The binder covered a mixed surface on its target, a tail assembly chaperone from Rhodospirillales. The site took in helices bearing both hydrophobic and charged side chains, several strands, and loops that included the start of the chain.

Target sequence: MDFDTPPPEIGPHEDRELELMLSGEKPLAYFSELTRADFEWPDEEFEPYVESGRIIKREILHVEIILGVDEEIRSLYFVLPGEEWRIDKAHANRIRVCRTAKDKERDAREMGELLGYTPHEIKVFLRWNAYLDRAIRDGDWVPPRTPQ

Starting design, a 93-residue minibinder: MFENLSEEELKKLRKLYFELAKLQRELKKAKKEEQEEVKKEIEEVAEELAKFGEVGEEVIEELWRRYGNSPLGKAAAIFYYIKYVFYKNKRKQ

The two are predicted to dock like this:
């Protein structure tokens, strides 16, 4: 990874979604990919808790146009009981981002809040994205060397 | 922007799009010793996209919207590497 040292606030929930949901720290986890893609879906890991009612699973199959071709996408949501309202908002957010892409900062902030990221984590992510996006376009940034 | 492309150009851009989507998934899972090989493959795809200029930039932005900006995760870092390679090659032209 060229970014050996992203701020610790980048991706702290990745590979920890179930752990954080079971502790009550994370109200919603989201996974999405083309149905035809070779992707490791987390369904089996979550299954005992879905069966017990500790976590609610919702799958949405939808079609999106990607470079002029229809592609079927599986969007998969796991949510804590009582937090189900987050799913429709998160899904509308993802559709809006992928189709129109007009309000990147607002949409990222909203998604971070829905997924249970802290205001600090969201702030750091937005600052980091804005800096890198500008610096890379301008040629003012070079990725750090990855230690071997 | 894509509506002005030939069918052959659009077909090539789709191929590059899906190859890059696959490669970012591979990089995310790769062990440290495997990462350089995947990065080389990413570089080849990003170089091809750079030849398309602004259209290639839009392909990368579309990938970013789907994979890089959500869910505030490590995919963003991978996509900044992809963008870095793309702009480096675009500036060479």
């Amino acid at each position: 990874m060229d970014f050996d040292t992203p701020p610790p606030e980048i991706g702290p929930h990745e590979d920890r979604e179930l752990e954080l949901m079971l502790s009550g720290e994370k109200p919603l986890a989201y996974f999405s990919e083309l149905t035809r893609a070779d992707f490791e879906w987390p369904d089996e890991e979550f299954e005992p808790y879905v069966e017990s009612g500790r976590i609610i699973k919702r799958e949405i199959l939808h079609v999106e146009i990607i470079l002029g071709v229809d592609e079927e996408i599986r969007s998969l949501y796991f949510v804590l009981p009582g937090e189900e309202w987050r799913i429709d908002k998160a899904h509308a957010n993802r559709i809006r981002v992928c189709r129109t892409a007009k309000d990147k900062e607002r949409d990222a902030r909203e998604m971070g809040e829905l997924l249970g990221y802290t205001p600090h984590e969201i702030k750091v992510f937005l600052r980091w994205n804005a800096y890198l996006d500008r610096a890379i376009r301008d040629g003012d940034w070079v990725p750090p060397r990855t230690p071997q | 922007m894509f509506e002005n492309l030939s069918e052959e150009e659009l077909k090539k851009l789709r191929k590059l799009y899906f190859e890059l989507a696959k490669l970012q998934r591979e990089l995310k899972k790769a062990k440290k010793e495997e990462q350089e090989e995947v990065k080389k493959e990413i570089e080849e795809v990003a170089e091809e996209l750079a030849k398309f200029g602004e259209v290639g930039e839009e392909v990368i932005e579309e990938l970013w919207r789907r994979y890089g900006n959500s869910p505030l995760g490590k995919a963003a870092a991978i996509f900044y590497y992809i963008k870095y390679v793309f702009y480096k090659n675009k500036r060479k032209q």

All structures and binding effects described here were computed, and experiments would be needed to confirm them. Each candidate carried one edit and was compared with the parent, meaning the best design up to that point.

The first candidate, Y17F, removed the hydroxyl from binder Tyr17 in helix 1, which rested against target Ile66 and Leu67. The prediction was that the edit would leave the parent matched as a binder, so it was not kept. Phe17 touched the same residues, suggesting that the hydroxyl added little at this hydrophobic patch.

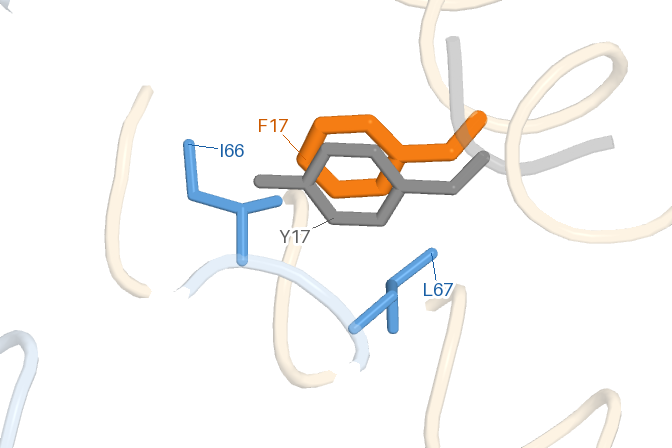
Y17F is shown beside target Ile66 and Leu67, with the old side chain gray, the new one orange and the target's residues blue. The close-ups each come from a single predicted structure, whose polar contacts are dashed; the discussion ignores those that don't recur across predictions.

A46L enlarged binder Ala46, a helix 2 residue with no lasting contact with the target. Set against the parent, the candidate was indistinguishable in predicted binding. Leu46 did not reach the target either. A few contacts elsewhere dropped away, including a salt bridge from binder Glu61 to target Lys104, without evident cost.

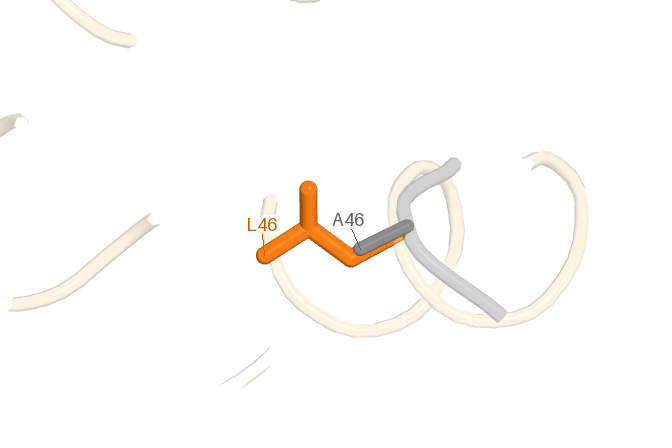
A46L is shown with no target residue near enough to be drawn.

N69I put a hydrophobic side chain in the loop between helices 3 and 4, where binder Asn69 grazed target Val97, Lys104, Ala108, Phe125 and Asn129. In the model, the binder became no more or less sticky toward the target. Ile69 only brushed Arg94, Val97, Lys104 and Phe125, so it probably buried too little surface to matter.

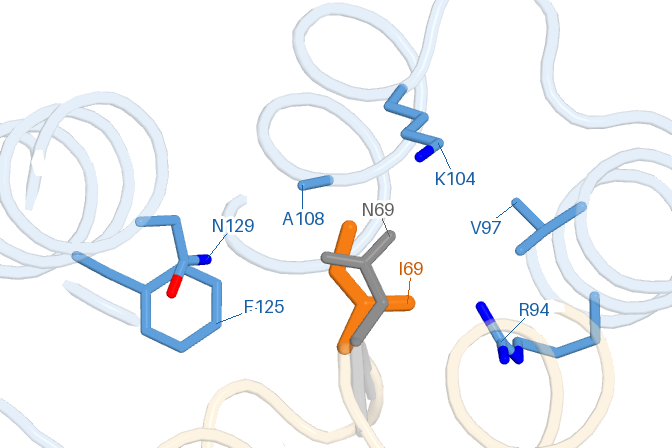
N69I is shown among target Arg94, Val97, Lys104, Ala108, Phe125 and Asn129.

R25K exchanged one positive side chain for another in helix 1, where binder Arg25 formed a salt bridge with target Glu33. Predicted binding resembled that of the parent, which stayed in place. Lys25 kept the bridge, so either long, positive side chain seemed able to serve.

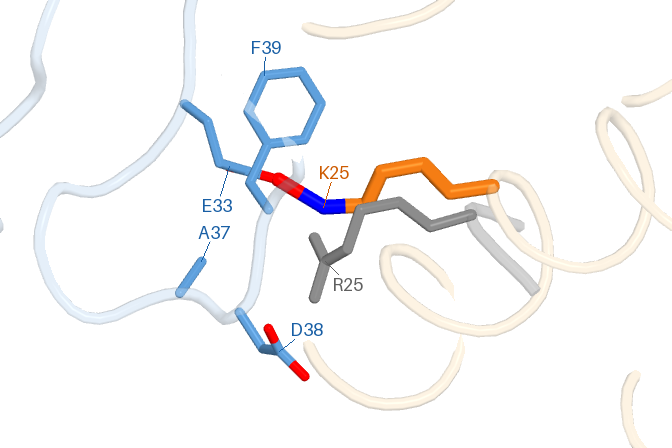
R25K is shown near target Glu33, Ala37, Asp38 and Phe39.

Y80K replaced binder Tyr80 in helix 4, which lay against target Trp128, Asn129, Leu132, Asp133 and Ile136 and hydrogen bonded to Asn129, including its backbone. With this edit, the parent was predicted to be outperformed, and the candidate became the new parent. Lys80 kept most of the packing and a hydrogen bond to Asn129, and added a salt bridge with Asp133. Lysine has a hydrocarbon stem and a charged tip, which plausibly suited a hydrophobic patch with an acid at its edge. Binder Glu61 also lost both its unfavorable closeness to Asp133 and its bridge to target Arg137, so the new salt bridge may not have been the whole explanation.

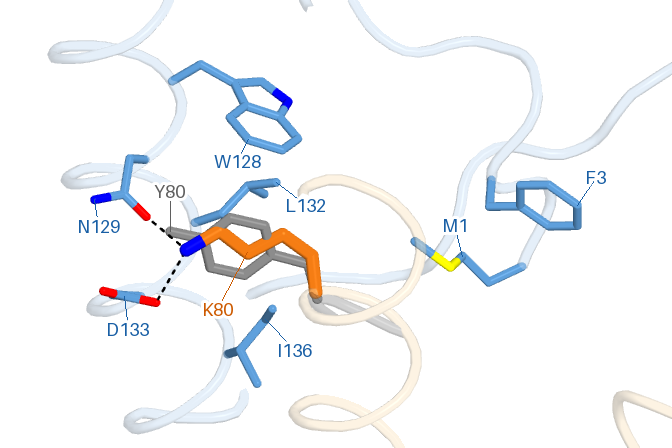
Y80K is shown with target Met1, Phe3, Trp128, Asn129, Leu132, Asp133 and Ile136.

E57S shortened binder Glu57 in helix 3, which was paired with target Arg137. Against the parent, now carrying Lys80, computed binding could not be told apart. Ser57 made no steady contact, while binder Arg66 gained one with target Ile66. The lost salt bridge may have been worth little, as is common when water competes for both charges.

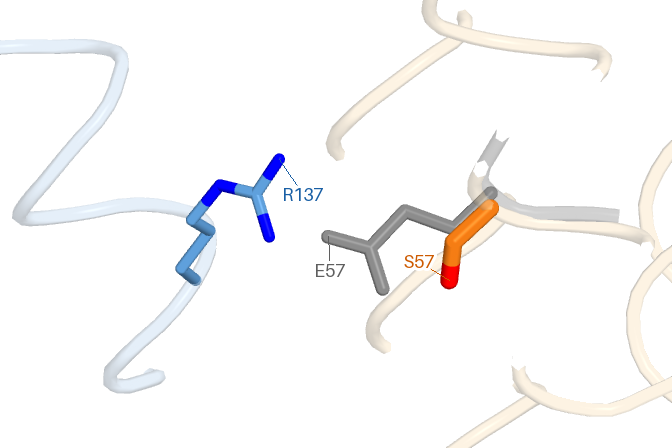
E57S is shown next to target Arg137.

L27S made binder Leu27 in helix 1 small and polar, where it had leaned on target Phe3. The edit left the binder about as sticky as before in the prediction. Ser27 lost that contact, while binder Arg66 reached target Ile66 and the backbone of binder Asn69 bonded to target Arg94. Either the leucine contact was minor or these gains offset it.

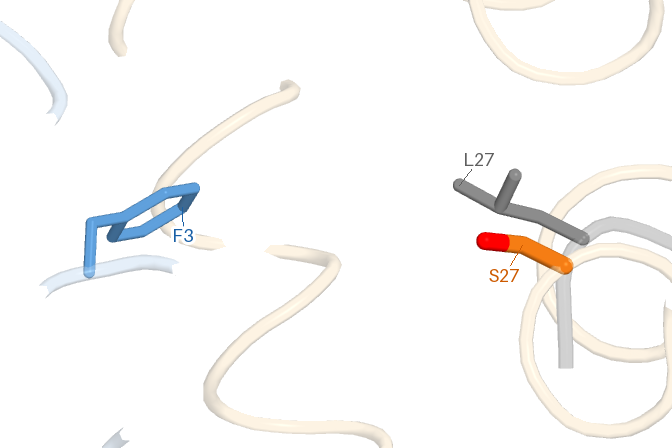
L27S is shown next to target Phe3.

R25V placed a short, branched side chain where binder Arg25 bridged to target Glu33. Predicted binding trailed that of the parent, and the edit was discarded. Val25 had no steady contact, and binder Arg14 rearranged, gaining a salt bridge with target Glu71 but approaching the like-charged target Arg36. Since lysine had been tolerated, the likely requirement was a positive charge that could reach Glu33, though valine's poor fit to helices may also have counted.

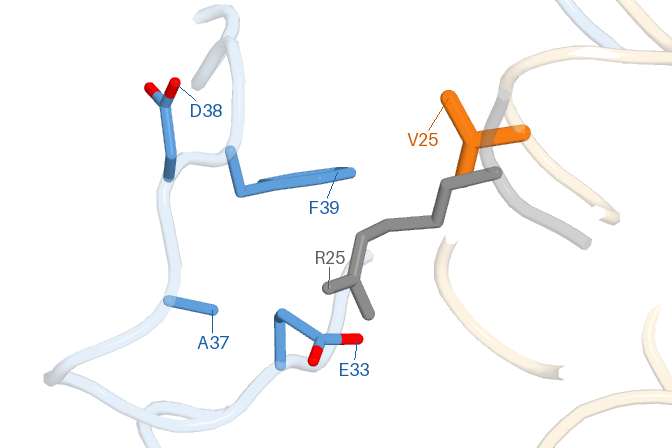
R25V is shown near target Glu33, Ala37, Asp38 and Phe39.

P71D changed binder Pro71 in the loop before helix 4, which sat against target Gly112, Tyr117 and Phe125 and hydrogen bonded to Tyr117 through its backbone. Set against the parent, the candidate was superior in predicted binding and took its place. Asp71 touched Glu14 and Tyr117 and hydrogen bonded to Tyr117, but it also lay close to the negative charges of target Glu14 and Glu17, so its own contacts did not readily explain the gain. Elsewhere, the backbones of binder Arg65 and Asn69 gained hydrogen bonds to target Arg94, and binder Arg66 met target Ile73. Removing the rigid proline may have let this stretch settle more closely.

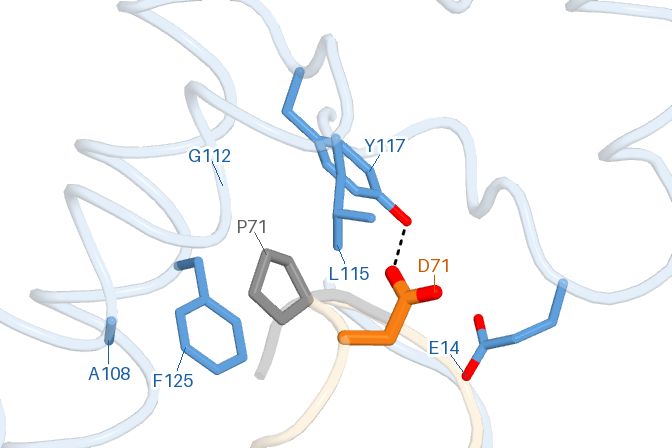
P71D is shown with target Glu14, Ala108, Gly112, Leu115, Tyr117 and Phe125.

E62N altered binder Glu62 in helix 3, which only skimmed target Leu67. The edit was predicted to make the binder less sticky than the parent, which now held both Lys80 and Asp71, and it was dropped. Asn62 just brushed target Cys98. Binder Arg65, Arg66 and Ala77 lost packing with target Ala101, Ile73 and Pro6, respectively, although other contacts appeared. The direct contacts offered little explanation, but asparagine is unfavorable in helices and may have disturbed helix 3.

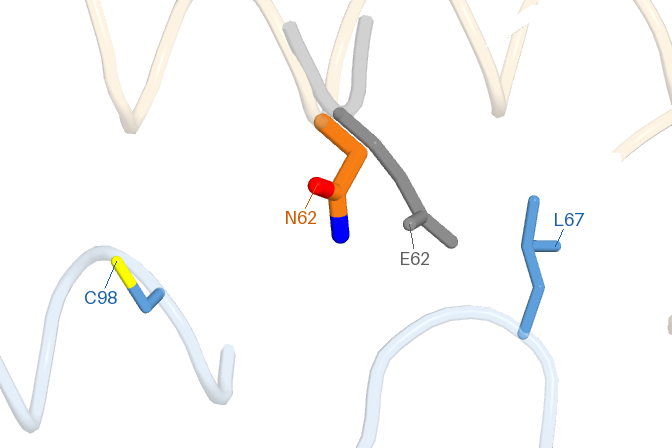
E62N is shown near target Leu67 and Cys98.

L72M gave a more flexible side chain to binder Leu72, a loop residue nestled among target Gly112, Tyr117, Ile122 and Phe125. Computed binding was much like the parent's, and leucine was retained. Met72 occupied the same site and made a backbone hydrogen bond with target Gly11. The pocket appeared to accept either hydrophobic residue.

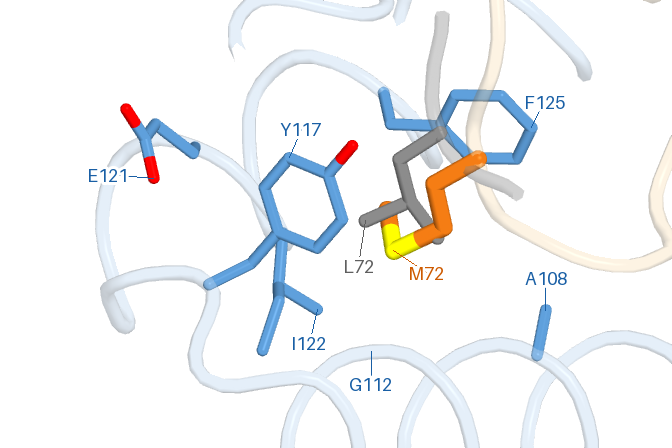
L72M is shown among target Ala108, Gly112, Tyr117, Glu121, Ile122 and Phe125.

F2N removed the ring of binder Phe2, which lay on target Leu67 near the start of the binder chain. With this edit, the parent was expected to be equaled as a binder. Asn2 made no lasting contact, but binder Val59 picked up Leu67, perhaps making up for the loss.

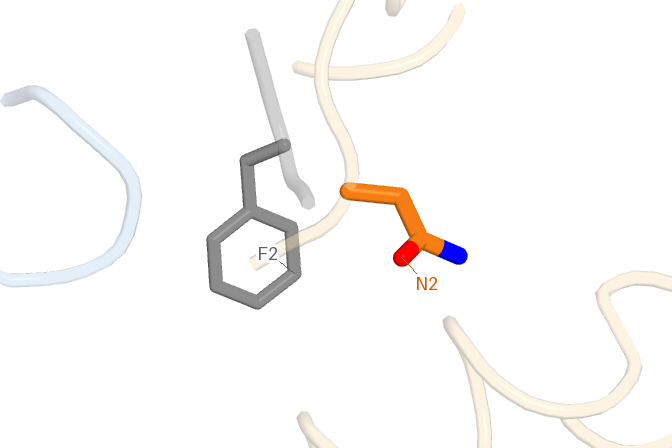
F2N is shown with the old binder laid onto the new pose and no target residue close enough to draw.

Y17R brought a charge to the position where binder Tyr17 met target Ile66 and Leu67. Compared with the parent, the candidate showed no clear difference in predicted binding. Arg17 lay against both residues, presumably through its hydrocarbon stem, while contacts elsewhere were gained and lost. Taken with Y17F, this suggested that the patch needed some nonpolar surface to cover it, but not necessarily a ring.

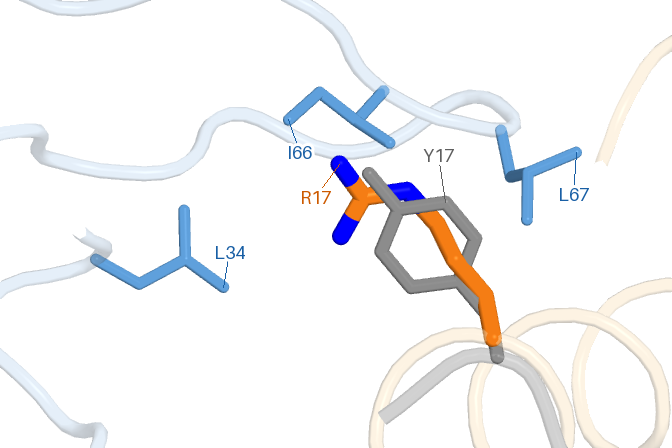
Y17R is shown beside target Leu34, Ile66 and Leu67.

E62A trimmed binder Glu62, with its glancing contact to target Leu67, to a methyl group. The modelled binder was neither more nor less sticky, and the parent stood. Ala62 had no steady contact with the target. Both alanine and asparagine removed the charge, yet only asparagine cost anything, which fitted the idea that this position mainly supported the helix.

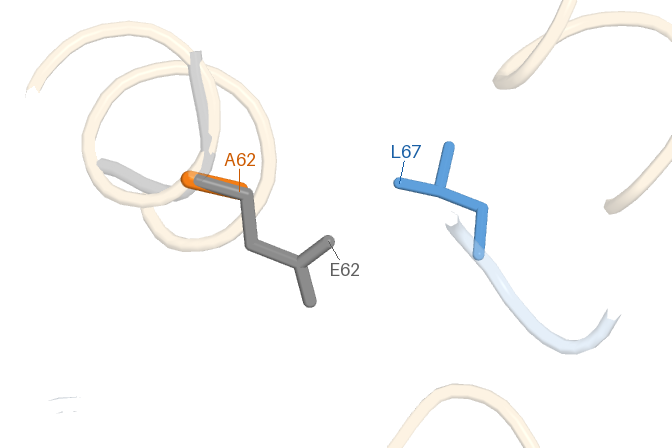
E62A is shown near target Leu67.

L10W set a large ring in helix 1, where binder Leu10 scarcely reached target Leu67. Predicted binding was similar to the parent's, so the edit was not carried forward. Trp10 packed against Leu67, and binder Trp64 gained a hydrogen bond to target Asp103. With Leu67 already covered by other binder residues, more bulk there probably had little to add.

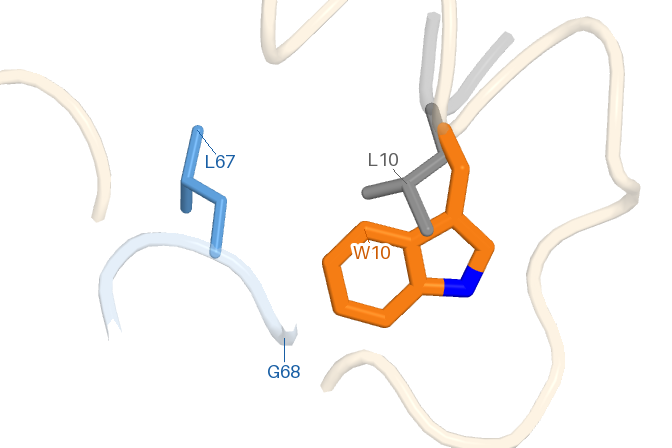
L10W is shown beside target Leu67 and Gly68.

The best design overall carried Y80K and P71D. It was predicted to bind better than the starting design, and its interface was modelled with confidence.

Final design: MFENLSEEELKKLRKLYFELAKLQRELKKAKKEEQEEVKKEIEEVAEELAKFGEVGEEVIEELWRRYGNSDLGKAAAIFKYIKYVFYKNKRKQ

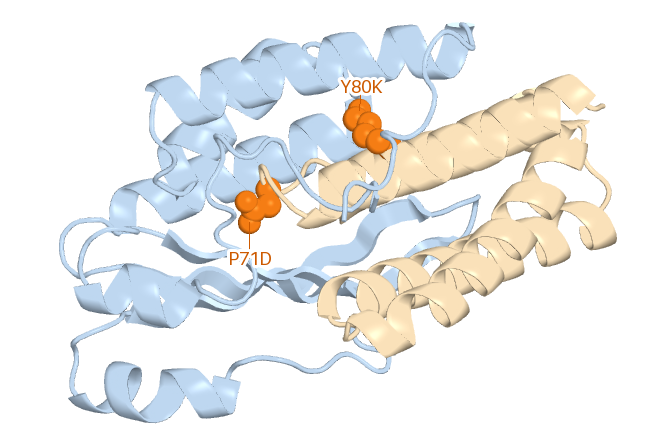
The whole final complex is shown with the target pale blue, the binder pale orange and the side chains that differ from the start as orange spheres.

The predictions favored a binder that combined hydrophobic packing with a few well-placed positive charges. Binder position 80 did best with lysine, lying along target Trp128 and Leu132 and reaching Asp133. Position 25 called for arginine or lysine opposite target Glu33. Position 71 did better with aspartate than proline, possibly through the fit of the loop, since the nearby target acids gave no reason to seek negative charge there. Position 72 took leucine or methionine in the pocket by target Ile122 and Phe125, and position 17 took tyrosine, phenylalanine or arginine over target Ile66 and Leu67. Binder Phe18, Arg65, Arg66, Tyr67, Lys83, Tyr84 and Tyr87 also formed part of the interface, although no edit tested them.

The changes to avoid, according to the predictions, were a short, uncharged residue such as valine at binder position 25 and asparagine at position 62. Extra hydrophobic bulk at positions 10, 46 and 69 brought no computed benefit, and the contacts made by positions 2, 27 and 57 could each be given up without a clear penalty.